# Substitutions in a minibinder against a bacterial four helix bundle protein

The target was a bacterial four helix bundle protein: MSKQSKPIRSFEDLRIYKLAREFSHKISELIRRLPEDEKYNLKEQMRRAKLSMTNNIAEGYGRYHYQENIQFCRQSRGSICELIDDFNECFDEGYIDEAYRDELKGDAYNLIKVLNSYIASIRRQKQKSSNDQ

The starting minibinder was: MSPLRLVYKISGILSSAEASTLAQIRQTAAEGARPDASREQKEDAERRKKVLFAQLGAVQDAKAALRVVRRAARQLKLLRRRLRLQ

The predicted pose of the binder on its target:
Amino acid sequence: MSKQSKPIRSFEDLRIYKLAREFSHKISELIRRLPEDEKYNLKEQMRRAKLSMTNNIAEGYGRYHYQENIQFCRQSRGSICELIDDFNECFDEGYIDEAYRDELKGDAYNLIKVLNSYIASIRRQKQKSSNDQ
Amino acid sequence: MSPLRLVYKISGILSSAEASTLAQIRQTAAEGARPDASREQKEDAERRKKVLFAQLGAVQDAKAALRVVRRAARQLKLLRRRLRLQ
Repeated sequence: MSKQSKPIRSFEDLRIYKLAREFSHKISELIRRLPEDEKYNLKEQMRRAKLSMTNNIAEGYGRYHYQENIQFCRQSRGSICELIDDFNECFDEGYIDEAYRDELKGDAYNLIKVLNSYIASIRRQKQKSSNDQ
Repeated sequence: MSPLRLVYKISGILSSAEASTLAQIRQTAAEGARPDASREQKEDAERRKKVLFAQLGAVQDAKAALRVVRRAARQLKLLRRRLRLQ
């Protein structure tokens, strides 16, 4: 069976993945603004969360079982929620102002909305499939 | 070690446990998906995945509870700073 090269990379073409990558860059910029005494606290937590966010979308995309893809998407959504809490903590500490916190939270909520739509599309594909016989 | 540093260290441990549980789910799913897997092997893989997803939920619950503790630790730090307590 011959392999055929496709011009489109599968998970990299997902709208949710592209938006998550853009959001991840904004998180990296925030991390750089945080003080040194947060190096092993907020900085490390935010680095793990942003990587988990994008990696789980990519991992789920390749799964044979639709329900496994959904579970990886839920992990990604959990990481976005962790980041929202981290933005509140950054504001409470005085590291960022209210406008910057609200901008980041708005981006996070928009990303969750897109991710929920993606999950719904997977559920529709699961309902049409015979893979759980 | 300060209480806040400890909270973040525990958070890292729970995140590692979460990643390990997800890896075990991946491996278990692959074992059950092999074309040469017997019916018993497939059923065993499904049972083990069920346990692993329950474990994943427990880790996620622990992470959520730890965030409450983290908020309290930060409030205490901020209060001490404002009052200049030693």

All structures and outcomes here came from prediction rather than measurement, and real binding may differ.

## S11A

S11, on the binder's first helix, hydrogen-bonded to target Q45. Replacing it with alanine was predicted to be harmless but no better, and the starting design remained the baseline. Without the hydroxyl, the side chain only grazed Q45, which suggested that the bond contributed little.

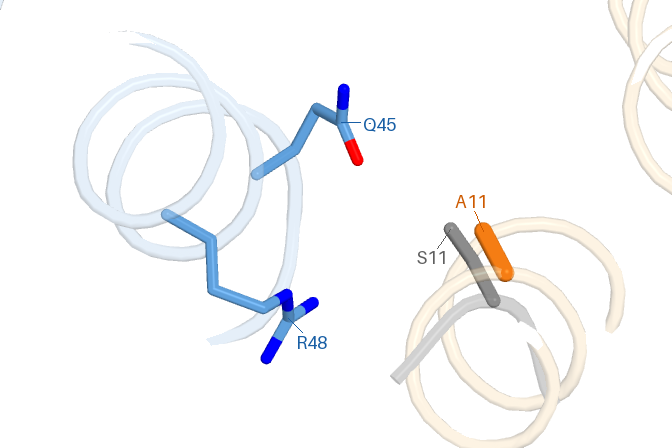
S11A beside target Q45 and R48, with the old side chain gray, the new one orange and target residues blue. Only one of the repeated predictions is pictured each time, with dashes for its possible hydrogen bonds; the text counts only contacts that most of the models share.

## R5K

R5, near the start of the binder's first helix, only brushed target Y40 and N41. With lysine there the modelled interface improved, and this candidate became the baseline. K5 itself hardly reached N41. Elsewhere, binder R67 settled against target C81, and binder R70 against target D85 and D86, though it lost its salt bridge to D85. The lysine's own contacts did not explain the gain.

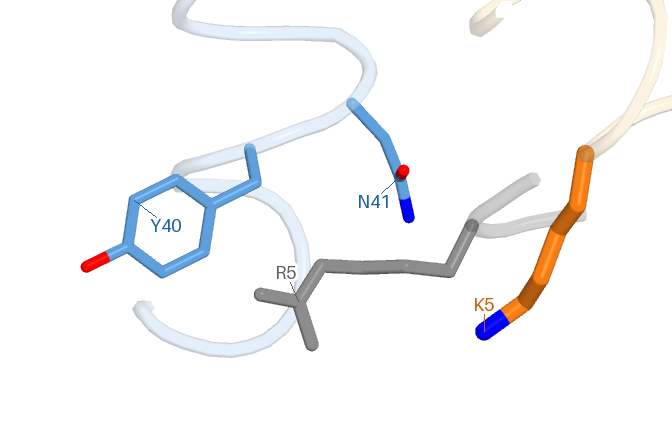
R5K with target Y40 and N41.

## R70H

On the second helix, binder R70 lay against target D85 and D86 and formed salt bridges with D86 and E89. The histidine candidate was predicted to bind worse and was dropped. H70 made only a hydrogen bond to E89. Shorter and mostly uncharged, histidine probably could not engage enough of this acidic patch.

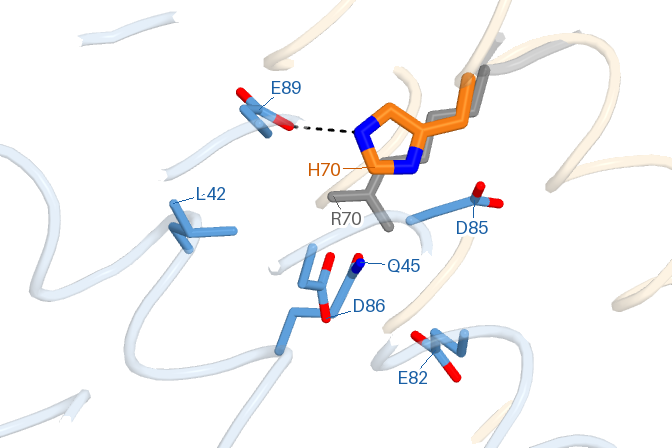
R70H near target D85, D86 and E89.

## F53P

Binder F53, in the second helix, rested its ring on target E68, Q71 and F72. Proline was expected to hurt, so phenylalanine stayed. P53 had no stable contact with the target, and the binder shifted, separating its L22, R26 and K49 from target F72, E59 and E68, respectively. Losing the ring probably mattered, and proline may also have distorted the helix.

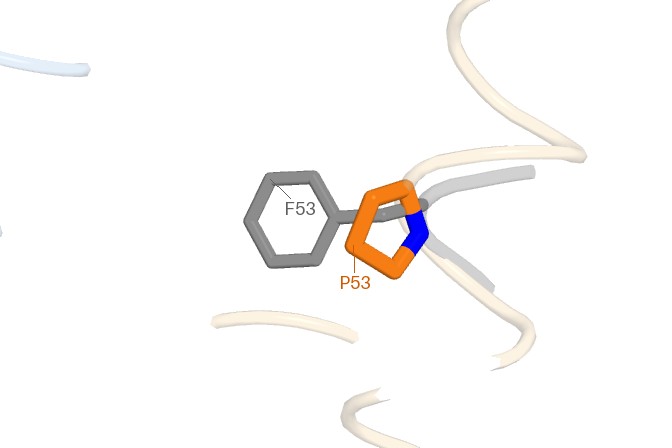
F53P, with the old binder superimposed on the new pose.

## L22I

L22, on the binder's first helix, leaned against target F72. The predicted effect of isoleucine was strongly positive, and the substitution joined R5K in the baseline. I22 kept F72 and also reached target E59, while binder L56 came into contact with F72. Moving the branch closer to the backbone apparently gave a snugger hydrophobic fit around that ring without adding bulk.

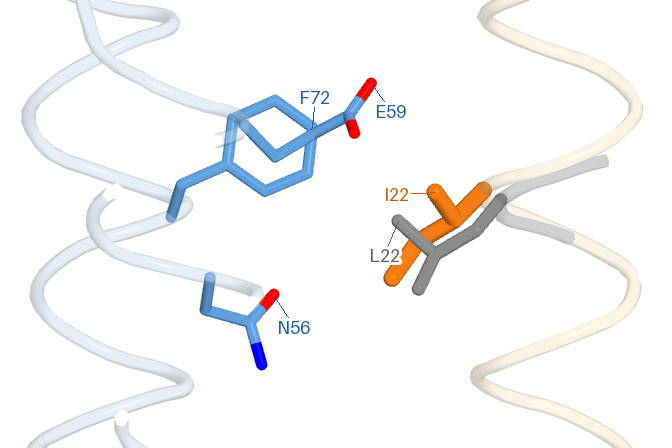
L22I with target N56, E59 and F72.

## F53L

In the new baseline, binder F53 still covered target E68, Q71 and F72. The modelled interface deteriorated with leucine, which was not kept. L53 touched E68 and made a backbone hydrogen bond to Q71, but lost F72. Since leucine suits a helix well, the result pointed to a need for the broad aromatic ring itself.

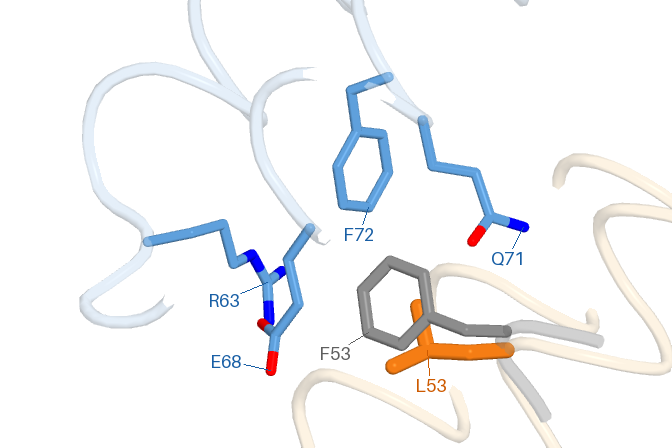
F53L among target R63, E68, Q71 and F72.

## L4R

Binder L4, early in the first helix, made only glancing contact with target E89. Arginine was expected neither to help nor to hurt, and the baseline stood. R4 formed salt bridges with target E38 and E89, but those from binder K63 to target E82 and binder K77 to target E89 disappeared. The gains and losses may simply have cancelled.

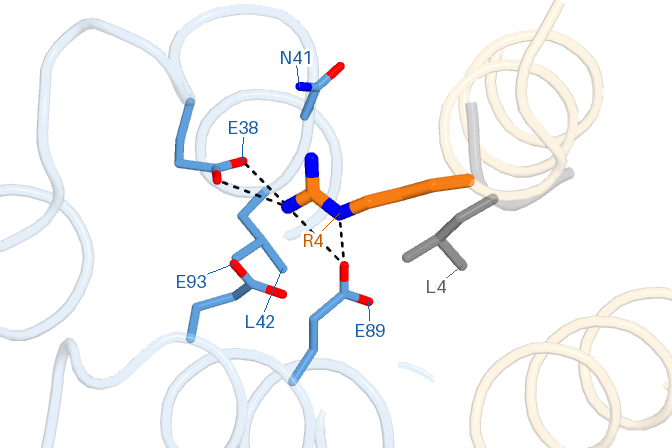
L4R near target E38, E89 and E93.

## R26Y

R26, on the binder's first helix, lay along target E59 and formed a salt bridge with it. The tyrosine candidate was predicted to bind far worse and was discarded. Y26 scarcely met target E59 and R63, and the contacts from binder I22 to E59 and binder L56 to target F72 were lost. A neutral ring could not replace the charge pair, which probably also steadied the neighbouring hydrophobic cluster.

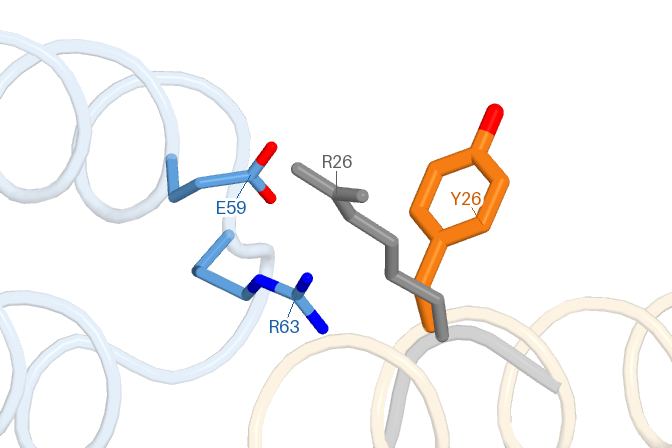
R26Y with target E59 and R63.

## Y8R

Binder Y8, in the first helix, sat against target N41 and Q45. Arginine had a neutral predicted effect, so tyrosine was retained. R8 hydrogen-bonded to N41, in a target loop, but gave up Q45, while binder S15 gained a hydrogen bond to target R48. This polar region seemed to accept either arrangement.

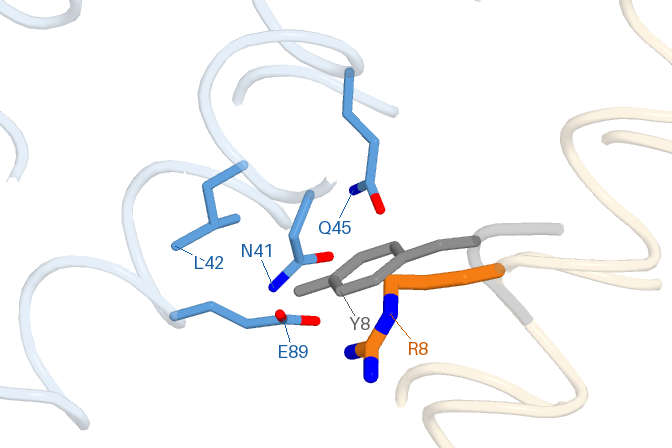
Y8R beside target N41, L42, Q45 and E89.

## Q60G

From the second helix, binder Q60 hydrogen-bonded to target Q71 and the backbone of target R74, and pressed against that arginine and Q75. Glycine was expected to help, and it was carried into the baseline. G60 only skimmed Q75, while binder E18 gained a hydrogen bond to target S52. Removing the side chain may have relieved crowding, but the contacts offered no clear explanation, and glycine usually destabilizes a helix.

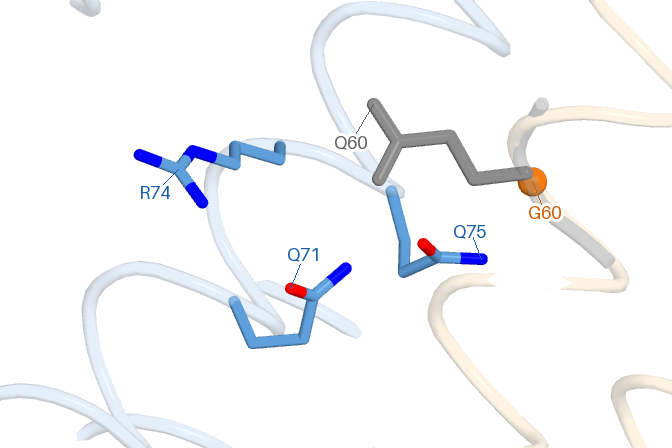
Q60G with target Q71, R74 and Q75.

## R70Q

Binder R70 now formed a salt bridge with target D86 and a hydrogen bond to the backbone of D85. Glutamine left the modelled interface about as good as before and was not adopted. Q70 hydrogen-bonded to target Q45 and D86. A positive charge thus appeared dispensable here, perhaps as long as a polar group still reached D86, as histidine had not.

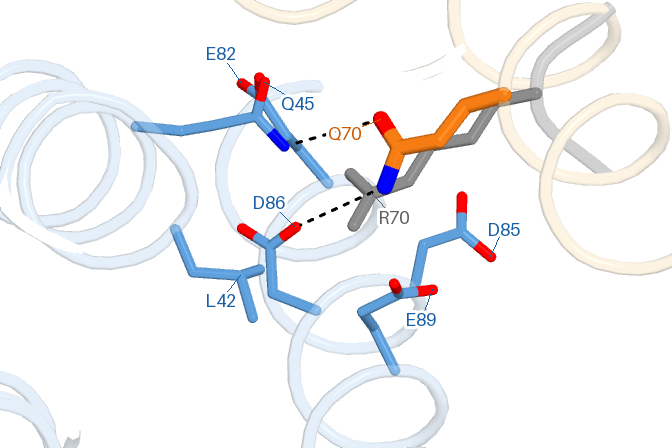
R70Q near target Q45, D85, D86 and E89.

## R67F

R67, on the binder's second helix, stretched across target G78, C81 and E82 and hydrogen-bonded to the G78 backbone. Phenylalanine was predicted to be harmful, and arginine stayed. The ring contacted C81, E82 and D85 but lost G78. A rigid, bulky, nonpolar group may have been a poor neighbour for those carboxylates.

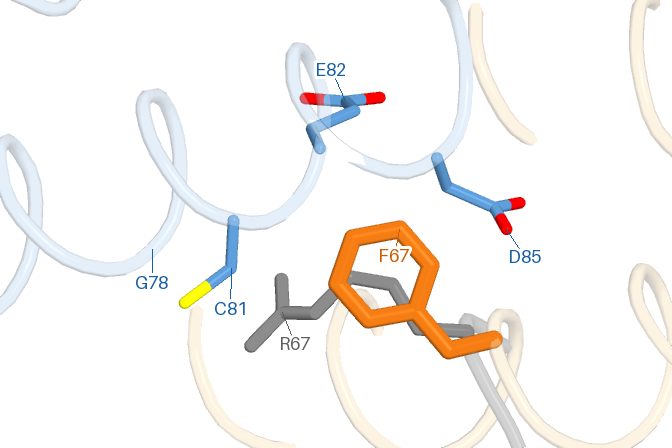
R67F with target G78, C81, E82 and D85.

## R67L

Leucine was then tried in place of the same binder arginine, over target G78, C81 and E82. This candidate was predicted to bind about as well as the baseline, which stayed unchanged. L67 kept C81 and E82 without extending to D85. Because it too lost G78 and the charge, the phenylalanine penalty more likely came from the ring's size or shape.

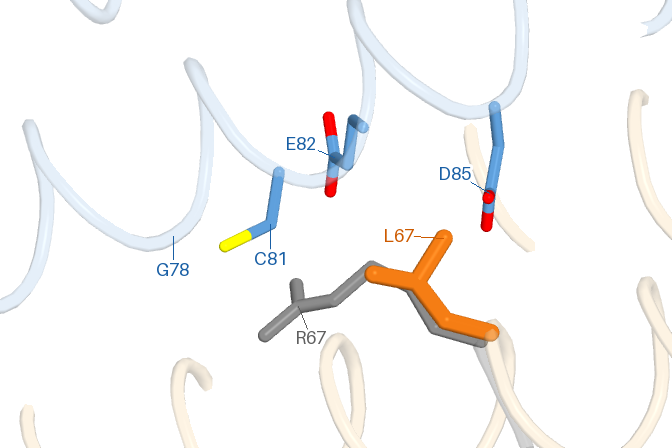
R67L beside target G78, C81, E82 and D85.

## S15Y

Binder S15, midway along the first helix, lay just within reach of target R48. The predicted effect of tyrosine was negligible, and serine remained. Y15 spread over target R48, A49, S52 and E82 and hydrogen-bonded to E82, while binder K77 and R81 lost their bonds to target D92. Covering more of this largely polar surface apparently brought no net benefit.

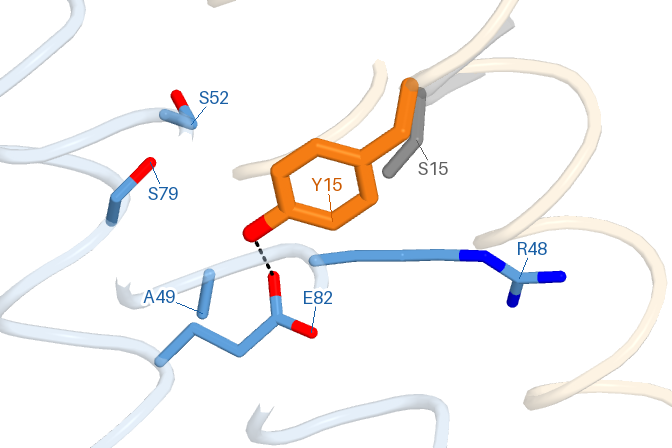
S15Y among target R48, A49, S52 and E82.

## S15F

Phenylalanine next replaced binder S15 and its faint contact with target R48. The modelled interface neither improved nor deteriorated, so the baseline held. F15 covered the same target residues as tyrosine, without the hydrogen bond. The site seemed to have room for a ring but little use for one, with or without a hydroxyl.

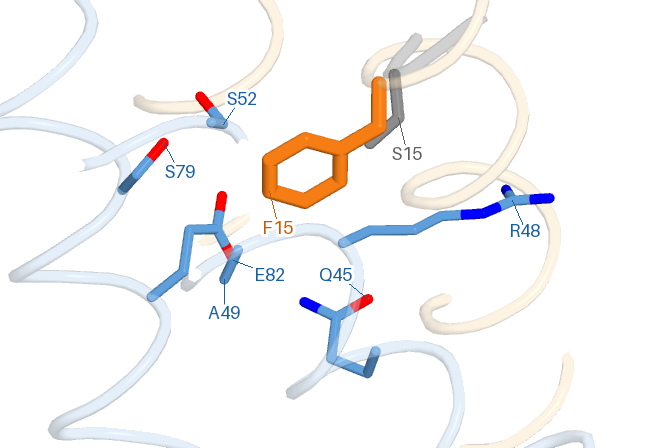
S15F with target R48, A49, S52 and E82.

## G57H

G57, in the binder's second helix, made only marginal contact with target Q71 and Q75. Histidine was predicted to be harmless, though with no advantage to carry forward. H57 rested against Q71, an added contact that was presumably too modest to matter.

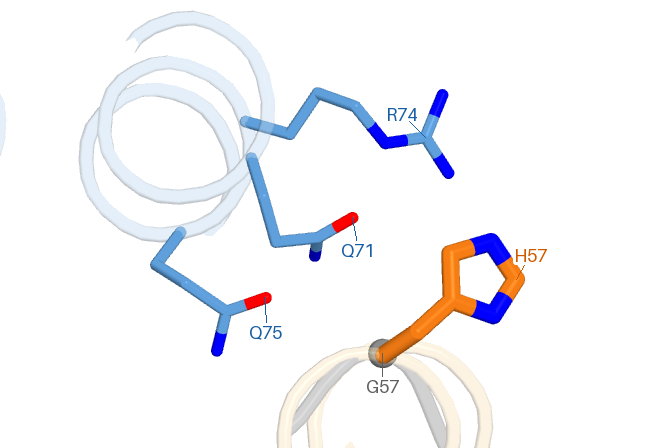
G57H near target Q71, R74 and Q75.

## G57S

The smaller serine was also substituted for binder G57, at the fringe of target Q71 and Q75. It was expected to make little difference, and glycine was kept. S57 engaged those glutamines just as weakly. Taken with histidine, this suggested a tolerant position that carried little of the interface.

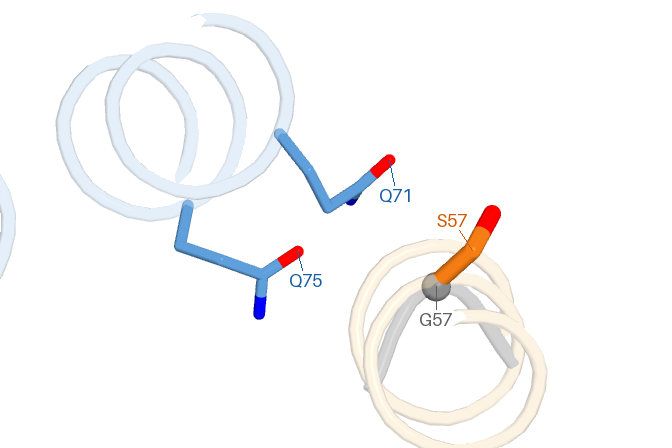
G57S with target Q71 and Q75.

## R70K

Lysine replaced binder R70, which lay over target D85 and paired with D86. The candidate was predicted to bind no better or worse, leaving the baseline in place. K70 formed salt bridges with target D86 and E89, while binder K77 lost its own to E89 and D92. As with glutamine, retaining D86 may have been enough.

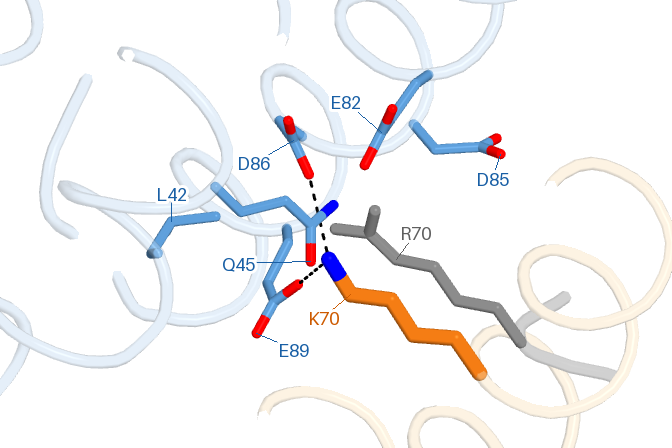
R70K near target D85, D86 and E89.

## The resulting design

The best design overall carried R5K, L22I and Q60G. It was predicted to bind far better than the start, and its interface was modelled with confidence.

Its sequence was: MSPLKLVYKISGILSSAEASTIAQIRQTAAEGARPDASREQKEDAERRKKVLFAQLGAVGDAKAALRVVRRAARQLKLLRRRLRLQ

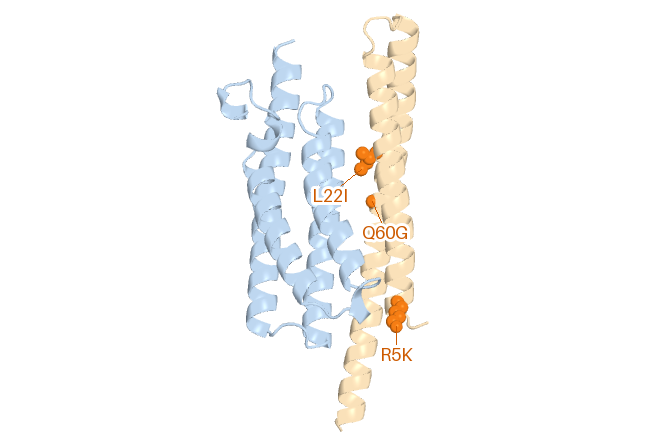
The final complex, with the target pale blue, the binder pale orange and the side chains changed from the start as orange spheres.

## What the predictions favored

The predictions favored a close hydrophobic fit around target F72, supplied by binder I22, I25, F53 and L56, next to a salt bridge from binder R26 to target E59. Shape appeared to count: isoleucine was much preferred to leucine at binder position 22, and phenylalanine was preferred to leucine or proline at 53. Glycine was favored over glutamine at 60 and lysine over arginine at 5, for less evident reasons.

Further along, binder R70, R71, R74, K77 and R81 matched the target's acidic stretch from D85 to E93, although only position 70 was varied. It accepted the flexible, polar arginine, lysine or glutamine, while position 67 accepted arginine or leucine. Binder positions 4, 8, 11, 15 and 57 tolerated the substitutions tried, but extra contacts there earned no predicted advantage. The changes to avoid, by these predictions, were removing the ring at 53, placing phenylalanine at 67 or histidine at 70, and above all trading the arginine at 26 for tyrosine.